Designing a minibinder for a stress-response A/B barrel protein

The target is a stress-response A/B barrel domain-containing protein from leotiomyceta.

Target sequence: MLALKDNCVHPTSQQPYIKSASGGKDNSPEGNQNGITHAFVVEFASAADRDYYVQSDPSHLAFVKTLDGLIEKAQVIDFTDRVL

Starting binder: NNHHNEDVFVILIFRAVDKAKKAGPKAARKLRKPMIKPAKKMVKLNRKFFPGLSKAQKKELDDLDKEADKGNLEELADILAALFLMFMQAAAQ

Modelled complex:
């Protein structure tokens, strides 16, 4: 247990895999949010880190379960920085 | 060789349930009850997997845990969103 507290990192890279996270409640003034109430942006250093979070991270899996009764719709968009 | 385009961003947006705002107390309690346990589990996971949280982050987590127990459904959606963000920001440290 204690070994995970300072070394919660990707099993392969041994580095923290989430670079940043921001989010909050919608405060858009233009009315184009189409009923969306919350938004989050998470940055990962690589697609492999994103895949670990989505597939295996216990906190992500628990969060997904908590959404089932709390949200009417969700939308997820993934992109690699500067790849169009 | 420059591979700076390997950073991946994930945008998650959602619309929180509006039904509890419009429902009477009985319907709101029915919608609320199944969500309290997952919210408390997320608090527990934050404490277990990211014990390097600051004192301020730990206090905010305790406050959110208490608010989850009080459970208005509208506030519970906000609480879960705040816990999720706190967890992600702690993991980014």
């Amino acid at each position: 247990m204690l070994a995970l507290k300072d070394n919660c990192v990707h099993p392969t890279s041994q580095q923290p895999y989430i670079k940043s996270a921001s989010g909050g409640k919608d405060n858009s003034p233009e009315g184009n949010q189409n009923g969306i109430t919350h938004a989050f942006v998470v940055e990962f250093a690589s697609a492999a880190d994103r895949d670990y979070y989505v597939q295996s991270d216990p906190s992500h899996l628990a969060f997904v379960k908590t959404l089932d009764g709390l949200i009417e719709k969700a939308q997820v968009i993934d992109f690699t920085d500067r790849v169009l | 060789n420059n591979h700076h385009n390997e950073d991946v961003f994930v945008i998650l947006i959602f619309r929180a349930v509006d039904k509890a705002k419009k429902a009477g107390p009985k319907a709101a309690r029915k919608l609320r009850k199944p969500m309290i346990k997952p919210a408390k589990k997320m608090v527990k996971l934050n404490r277990k997997f990211f014990p390097g949280l600051s004192k301020a982050q730990k206090k905010e987590l305790d406050d959110l845990d208490k608010e989850a127990d009080k459970g208005n459904l509208e506030e519970l959606a906000d609480i879960l969103a705040a816990l999720f963000l706190m967890f992600m920001q702690a993991a980014a440290q």

Every structure and binding outcome here is computed, not measured.

Round 1. Binder Asp7 to Trp replaces a strand residue that forms a salt bridge with target Lys19 but lies near the acidic Glu43 and Asp81. Predicted binding improves, making this the reference, the design to beat. Trp7 lies against target Val41, Glu43, Phe79 and Asp81, and the strand's backbone pairing, or register, slips by two residues. Added packing and reduced repulsion probably help.

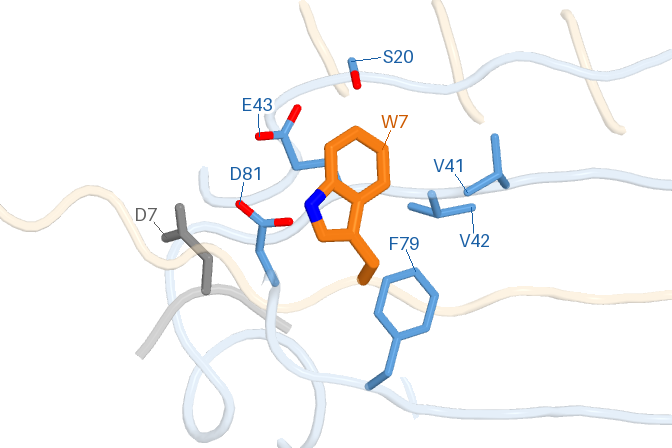
Asp7 to Trp by target Glu43 and Phe79, with the old side chain gray, the new orange and target residues blue. Each close-up shows one of several predicted models, with close polar atoms joined by dashes; some don't hold up in repeat predictions, and the text doesn't count them.

Round 2. Val8 to Ile enlarges a strand residue touching target Phe44 and Arg50. The reference is predicted to be outperformed, so Ile8 stays. It keeps those contacts and reaches target Tyr53, plausibly filling spare hydrophobic space.

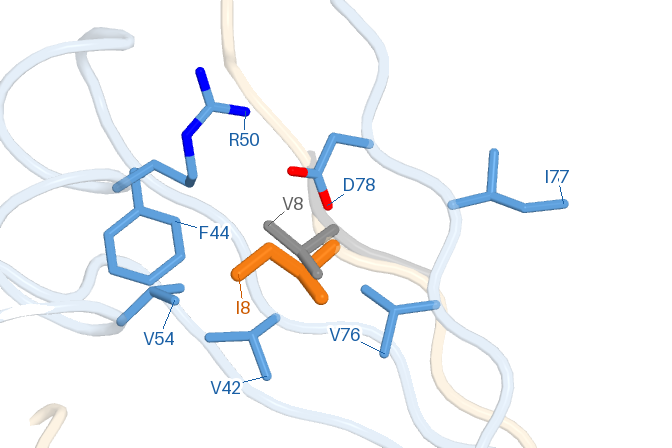
Val8 to Ile by target Phe44 and Arg50.

Round 3. Met42 to Trp and Met88 to Val alter helix residues touching target Phe63, Thr66 and Leu67, and Phe40 and Val42, respectively. Predicted affinity is badly compromised. The pose shifts, Trp42 misses target Leu67, and Val88 reaches only Ala21. Flexible methionines may fit better, though neither mutation is tested alone.

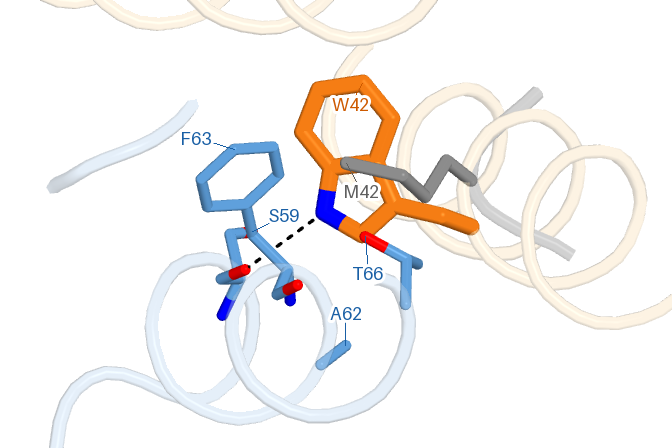
Met42 to Trp by target Phe63 and Thr66.

Round 4. Trp7 to Gln removes the ring lying on target Val41, Glu43 and Phe79. The modelled binder holds on far more loosely. Gln7 hydrogen-bonds to target Glu43 and the strand returns to its starting register, suggesting that the ring anchors the reference's alignment.

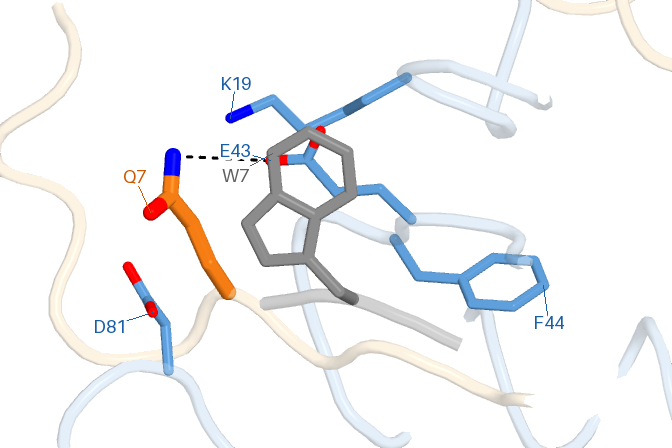
Trp7 to Gln by target Glu43 and Asp81.

Round 5. Glu6 to Ser shortens a loop residue that touches target Ser46, Ala47 and Thr80 and pairs with Arg50. The variant is modelled as a much weaker binder. Ser6 keeps its backbone bond to target Phe44 but loses the salt bridge and the Thr80 hydrogen bond, perhaps too much to give up together.

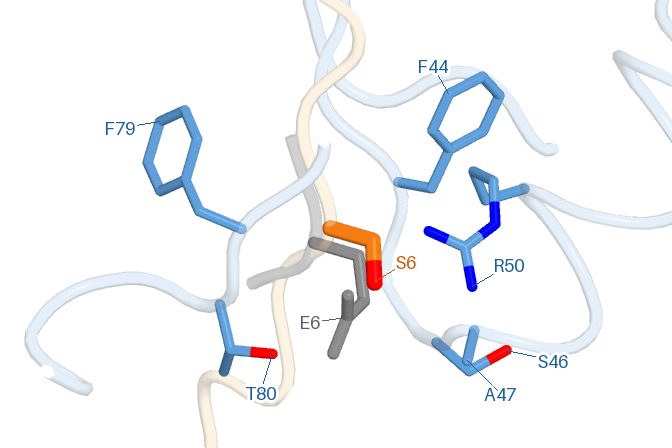
Glu6 to Ser by target Arg50 and Thr80.

Round 6. Phe14 to Gln takes a strand ring off target His38 and Ile71. Predicted binding is impaired. The pose shifts and Gln14 moves to target Gly35, Ile36, Glu72 and Lys73, probably leaving the ring's site poorly filled.

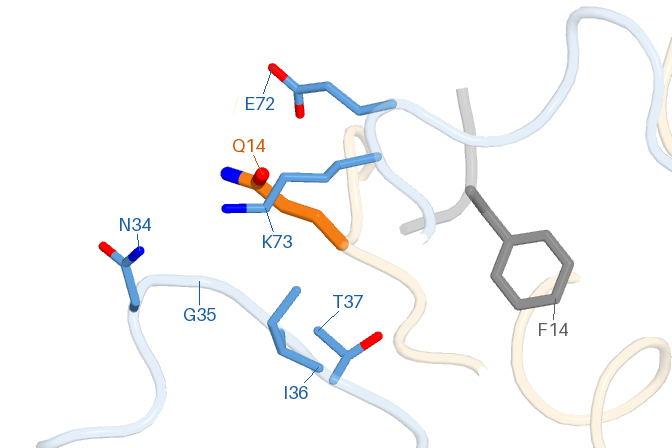
Phe14 to Gln by target Ile36 and Lys73.

Round 7. Glu6 to Ser and Phe14 to Gln join Ile13 to Leu, at a strand position touching target Gly35, Ile36, Glu72 and Lys73. The reference is expected to remain the better binder. The strand slides, putting Leu13 against target Phe40, Leu67, Ile71 and Ala74, which apparently does not repay the combined losses.

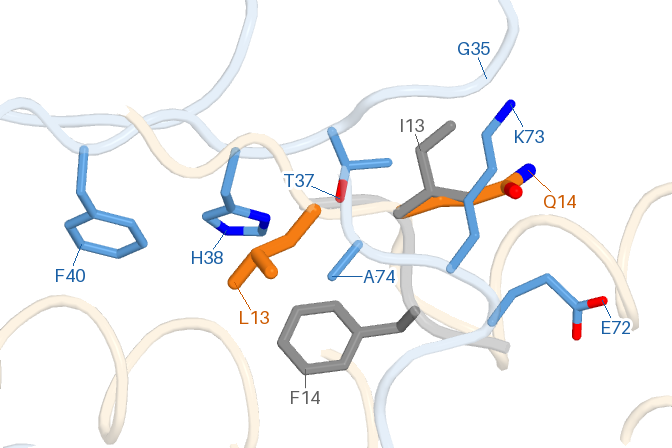
Ile13 to Leu and Phe14 to Gln by target Phe40 and Lys73.

Round 8. Leu12 to Gln and Phe87 to Gln alter a strand contact with target Phe40, Ile71 and Ala74 and a helix contact with Ser59 and Phe63. Computed affinity falls sharply. Both glutamines only graze the target, probably because amides suit these largely nonpolar patches poorly.

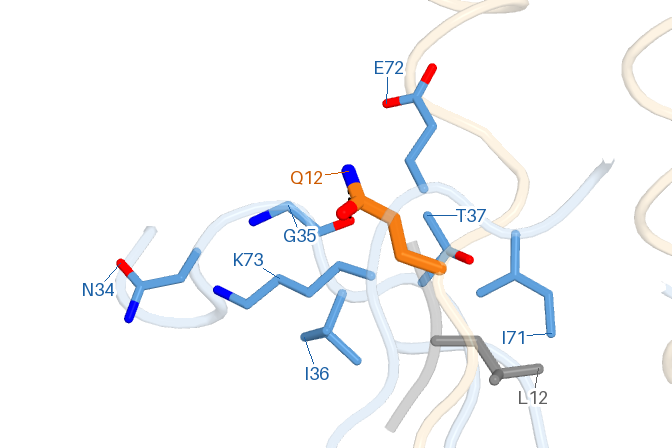
Leu12 to Gln by target Thr37 and Ile71.

Round 9. Phe9 to Met and Ile13 to Leu alter the strand by target Ala39 and Ile36, while Pro34 to Arg and Pro38 to Ala alter a helix by target Leu70. Predicted hold is tighter, and all four carry forward. Arg34 hydrogen-bonds to the backbone of target Asp68 and Gly69, Leu13 adds Thr37, and Met9 and Ala38 lose packing. The new bonds may help, as may removing helix-disrupting prolines, but credit cannot be assigned.

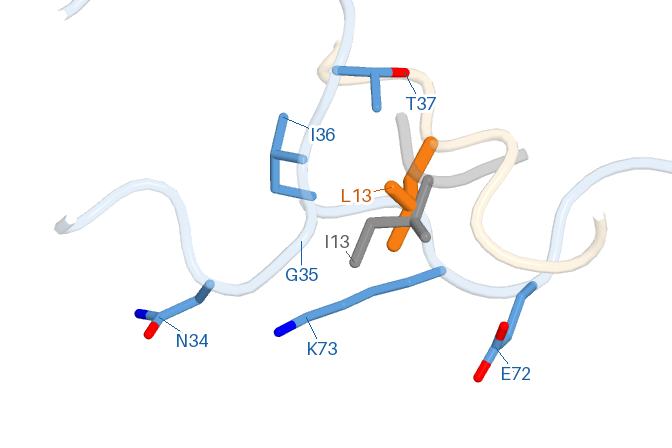
Ile13 to Leu by target Ile36 and Thr37.

Round 10. Phe14 to Gln now removes a ring touching target His38, Leu67 and Ile71. The modelled variant binds much more weakly. Gln14 rests only on target Thr37, so the uncovered hydrophobic patch is the likely cost.

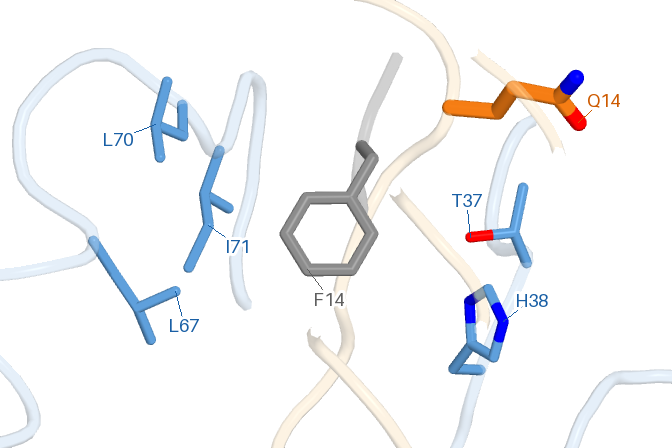
Phe14 to Gln by target Thr37 and His38.

Round 11. Arg15 to Phe, Phe49 to Lys and Asp78 to Glu change residues whose target partners include Glu72, Phe63 and Lys25, respectively. Predicted binding is roughly preserved, and the reference stands. Phe15 reaches target His38 and Ile71, Lys49 trades most of its packing for a salt bridge to target Asp57, and Glu78 keeps the Lys25 bridge. Gains and losses may cancel.

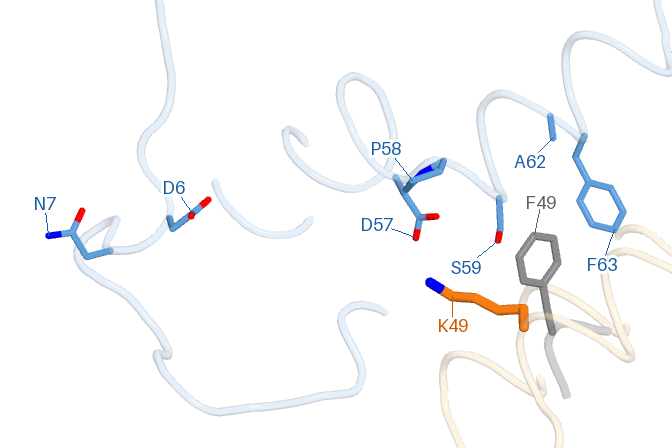
Phe49 to Lys by target Asp57 and Phe63.

Round 12. Phe14 to Glu swaps the ring on target His38, Leu67 and Ile71 for an acid. The reference is predicted to bind far better. Glu14 meets only target Thr37, and burying its charge in the vacated site would presumably be costly.

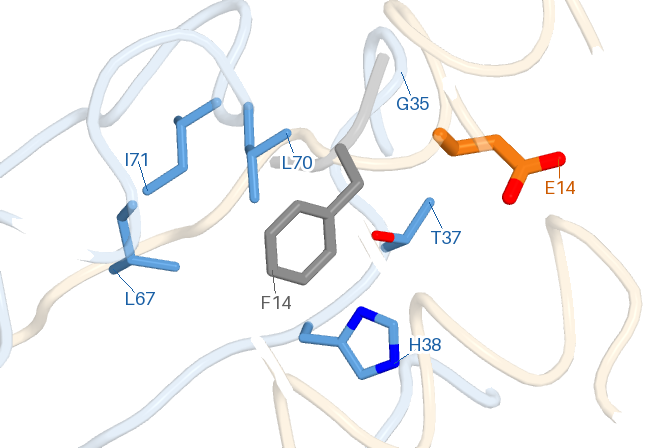
Phe14 to Glu by target Thr37 and Ile71.

Round 13. His4 to Trp changes a loop residue grazing target Phe44 and Ala45, and Met35 to Ala trims a helix contact with target Leu70. Computed affinity drops. Neither replacement makes much contact, so lost methionine packing may go uncompensated.

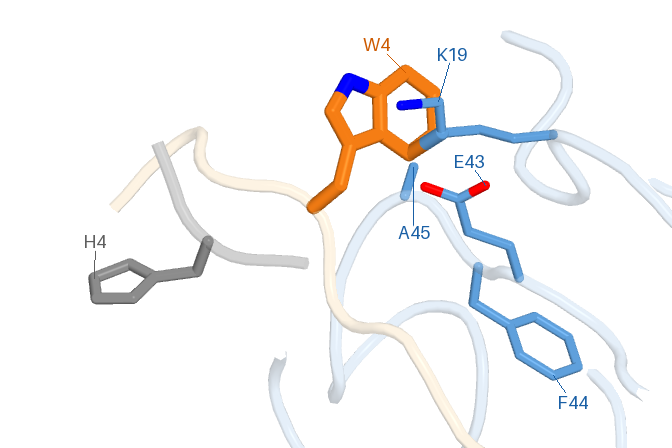
His4 to Trp by target Phe44 and Ala45.

Round 14. Leu13 to Arg, on the strand by target Thr37, accompanies Ala77 to Ile, Ala81 to Leu and Met88 to Ile, on the helix facing target His38 and Phe40. The binder is expected to hold on far more loosely. Arg13 loses target Thr37, Leu81 gains Phe40, and Ile88 leaves it for Ala21 and Val42. Crowding is possible, but no single cause emerges.

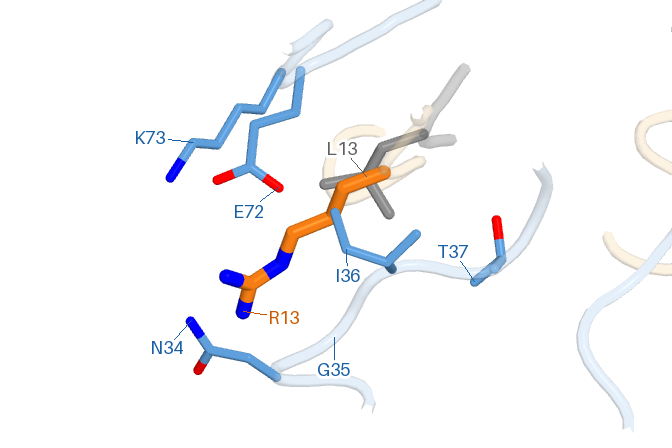
Leu13 to Arg by target Ile36 and Lys73.

Round 15. Glu6 to Met, Lys19 to Ala and Arg34 to Pro remove the binder's polar links to target Thr80, Glu72 and the Asp68 loop, while Leu85 to Phe enlarges a contact with target Phe40. The variant is modelled as a far weaker binder. Met6 meets target Glu43, Ala19 and Pro34 touch little, and Phe85 keeps the same partners. The lost links plausibly contribute.

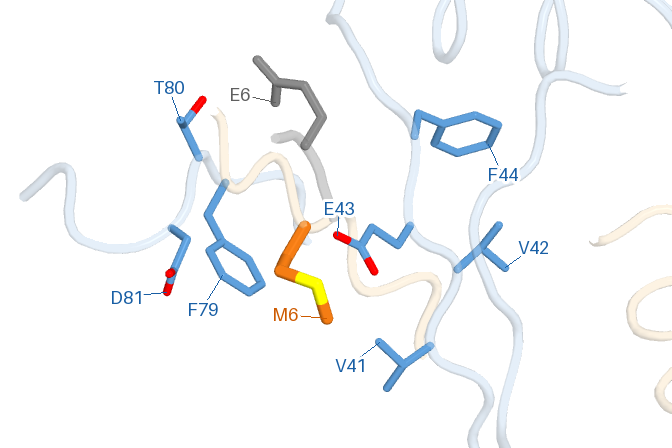
Glu6 to Met by target Glu43 and Thr80.

Round 16. Leu45 to Arg puts a charge at a helix position touching target Ala62 and Phe63. Predicted binding is severely impaired. Arg45 merely brushes target Ala62, suggesting that this spot needs a nonpolar partner.

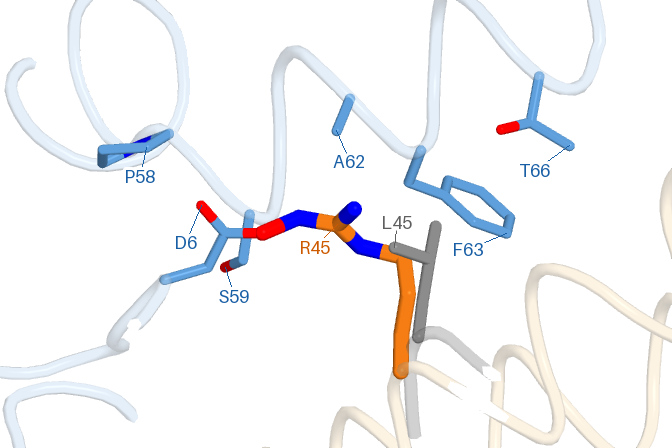
Leu45 to Arg by target Ala62 and Phe63.

Round 17. Leu85 to Tyr enlarges a helix residue lying on target Ser22, Gly23 and Phe40. The reference is expected to stay the better binder. Tyr85 loses target Phe40, perhaps because its rigid ring fits less closely.

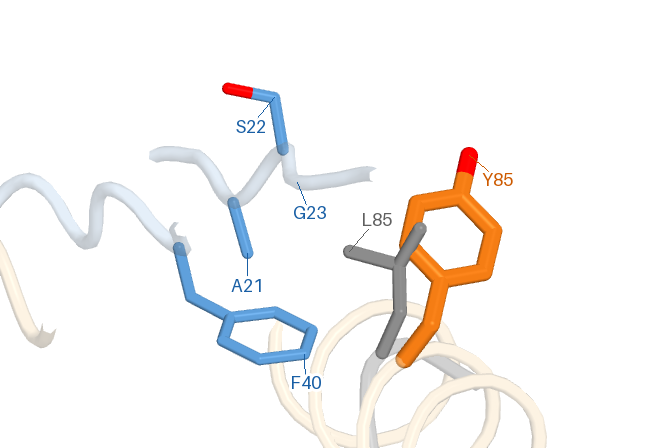
Leu85 to Tyr by target Gly23 and Phe40.

Round 18. Phe14 to Gln and Arg15 to Phe change neighbors touching target His38, Leu67 and Ile71, and Glu72, respectively. Predicted affinity improves, and both are kept. The strand slides by one residue: Gln14 pairs with the backbone of target Glu72 and Lys73, while Phe15 covers target His38 and Ile71. Gln14 alone fares badly in round 10, so Phe15 probably rescues it by replacing the missing ring.

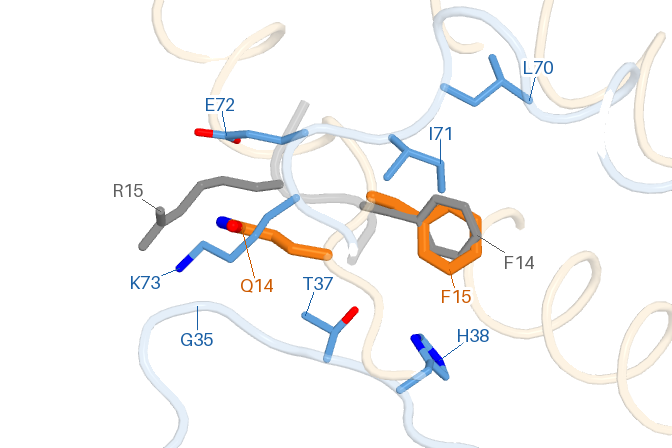
Phe14 to Gln and Arg15 to Phe by target His38, Ile71 and Glu72.

Round 19. Trp7 to Gln, Phe50 to Asn and Phe87 to Ser remove three aromatics. The first now touches target Phe44, Ser46, Ala47 and Thr80, the second has no lasting contact, and the third meets target Ser59 and Phe63. The modelled binder holds on more tightly and becomes the reference. Gln7 adds target Arg50 and a hydrogen bond to Thr80, Asn50 stays clear, and Ser87 retains target Phe63. The changed register may explain the contrast with round 4, though no mutation is isolated here.

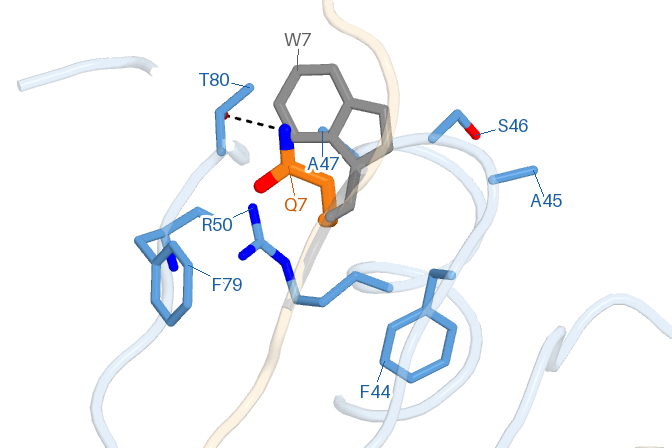
Trp7 to Gln by target Arg50 and Thr80.

The round 19 design ranks best overall, with a confidently modelled interface and far better predicted binding than the start.

Final binder: NNHHNEQIMVILLQFAVDKAKKAGPKAARKLRKRMIKAAKKMVKLNRKFNPGLSKAQKKELDDLDKEADKGNLEELADILAALFLMSMQAAAQ

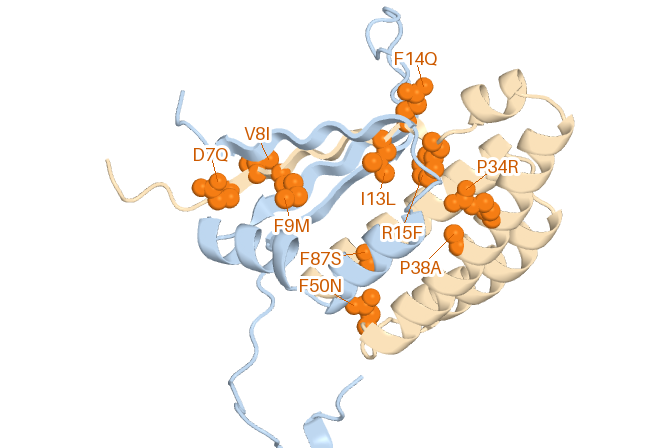
The final complex, with the target pale blue, the binder pale orange and side chains that differ from the start as orange spheres.

The predictions favor a binder whose residues 6 to 14 pair backbone to backbone with two target strands. Side chains must be judged in their register: position 7 suits Trp when facing target Val41 and Phe79, but accepts Gln when facing Arg50 and Thr80. In the final register, nonpolar Ile8, Met9, Ile11 and Leu13 supply packing, and Phe15 provides the ring favored against target His38 and Ile71.

On the binder's helices, the favored designs keep nonpolar Met35 by target Leu70, Met42 and Leu45 by target Phe63, and Leu85 and Met88 by target Phe40, with binder Arg34 and Asp78 adding polar links. The predictions argue against a positive charge at 45, aromatic bulk at 85, and a polar residue at 14 unless a neighboring ring takes over its site.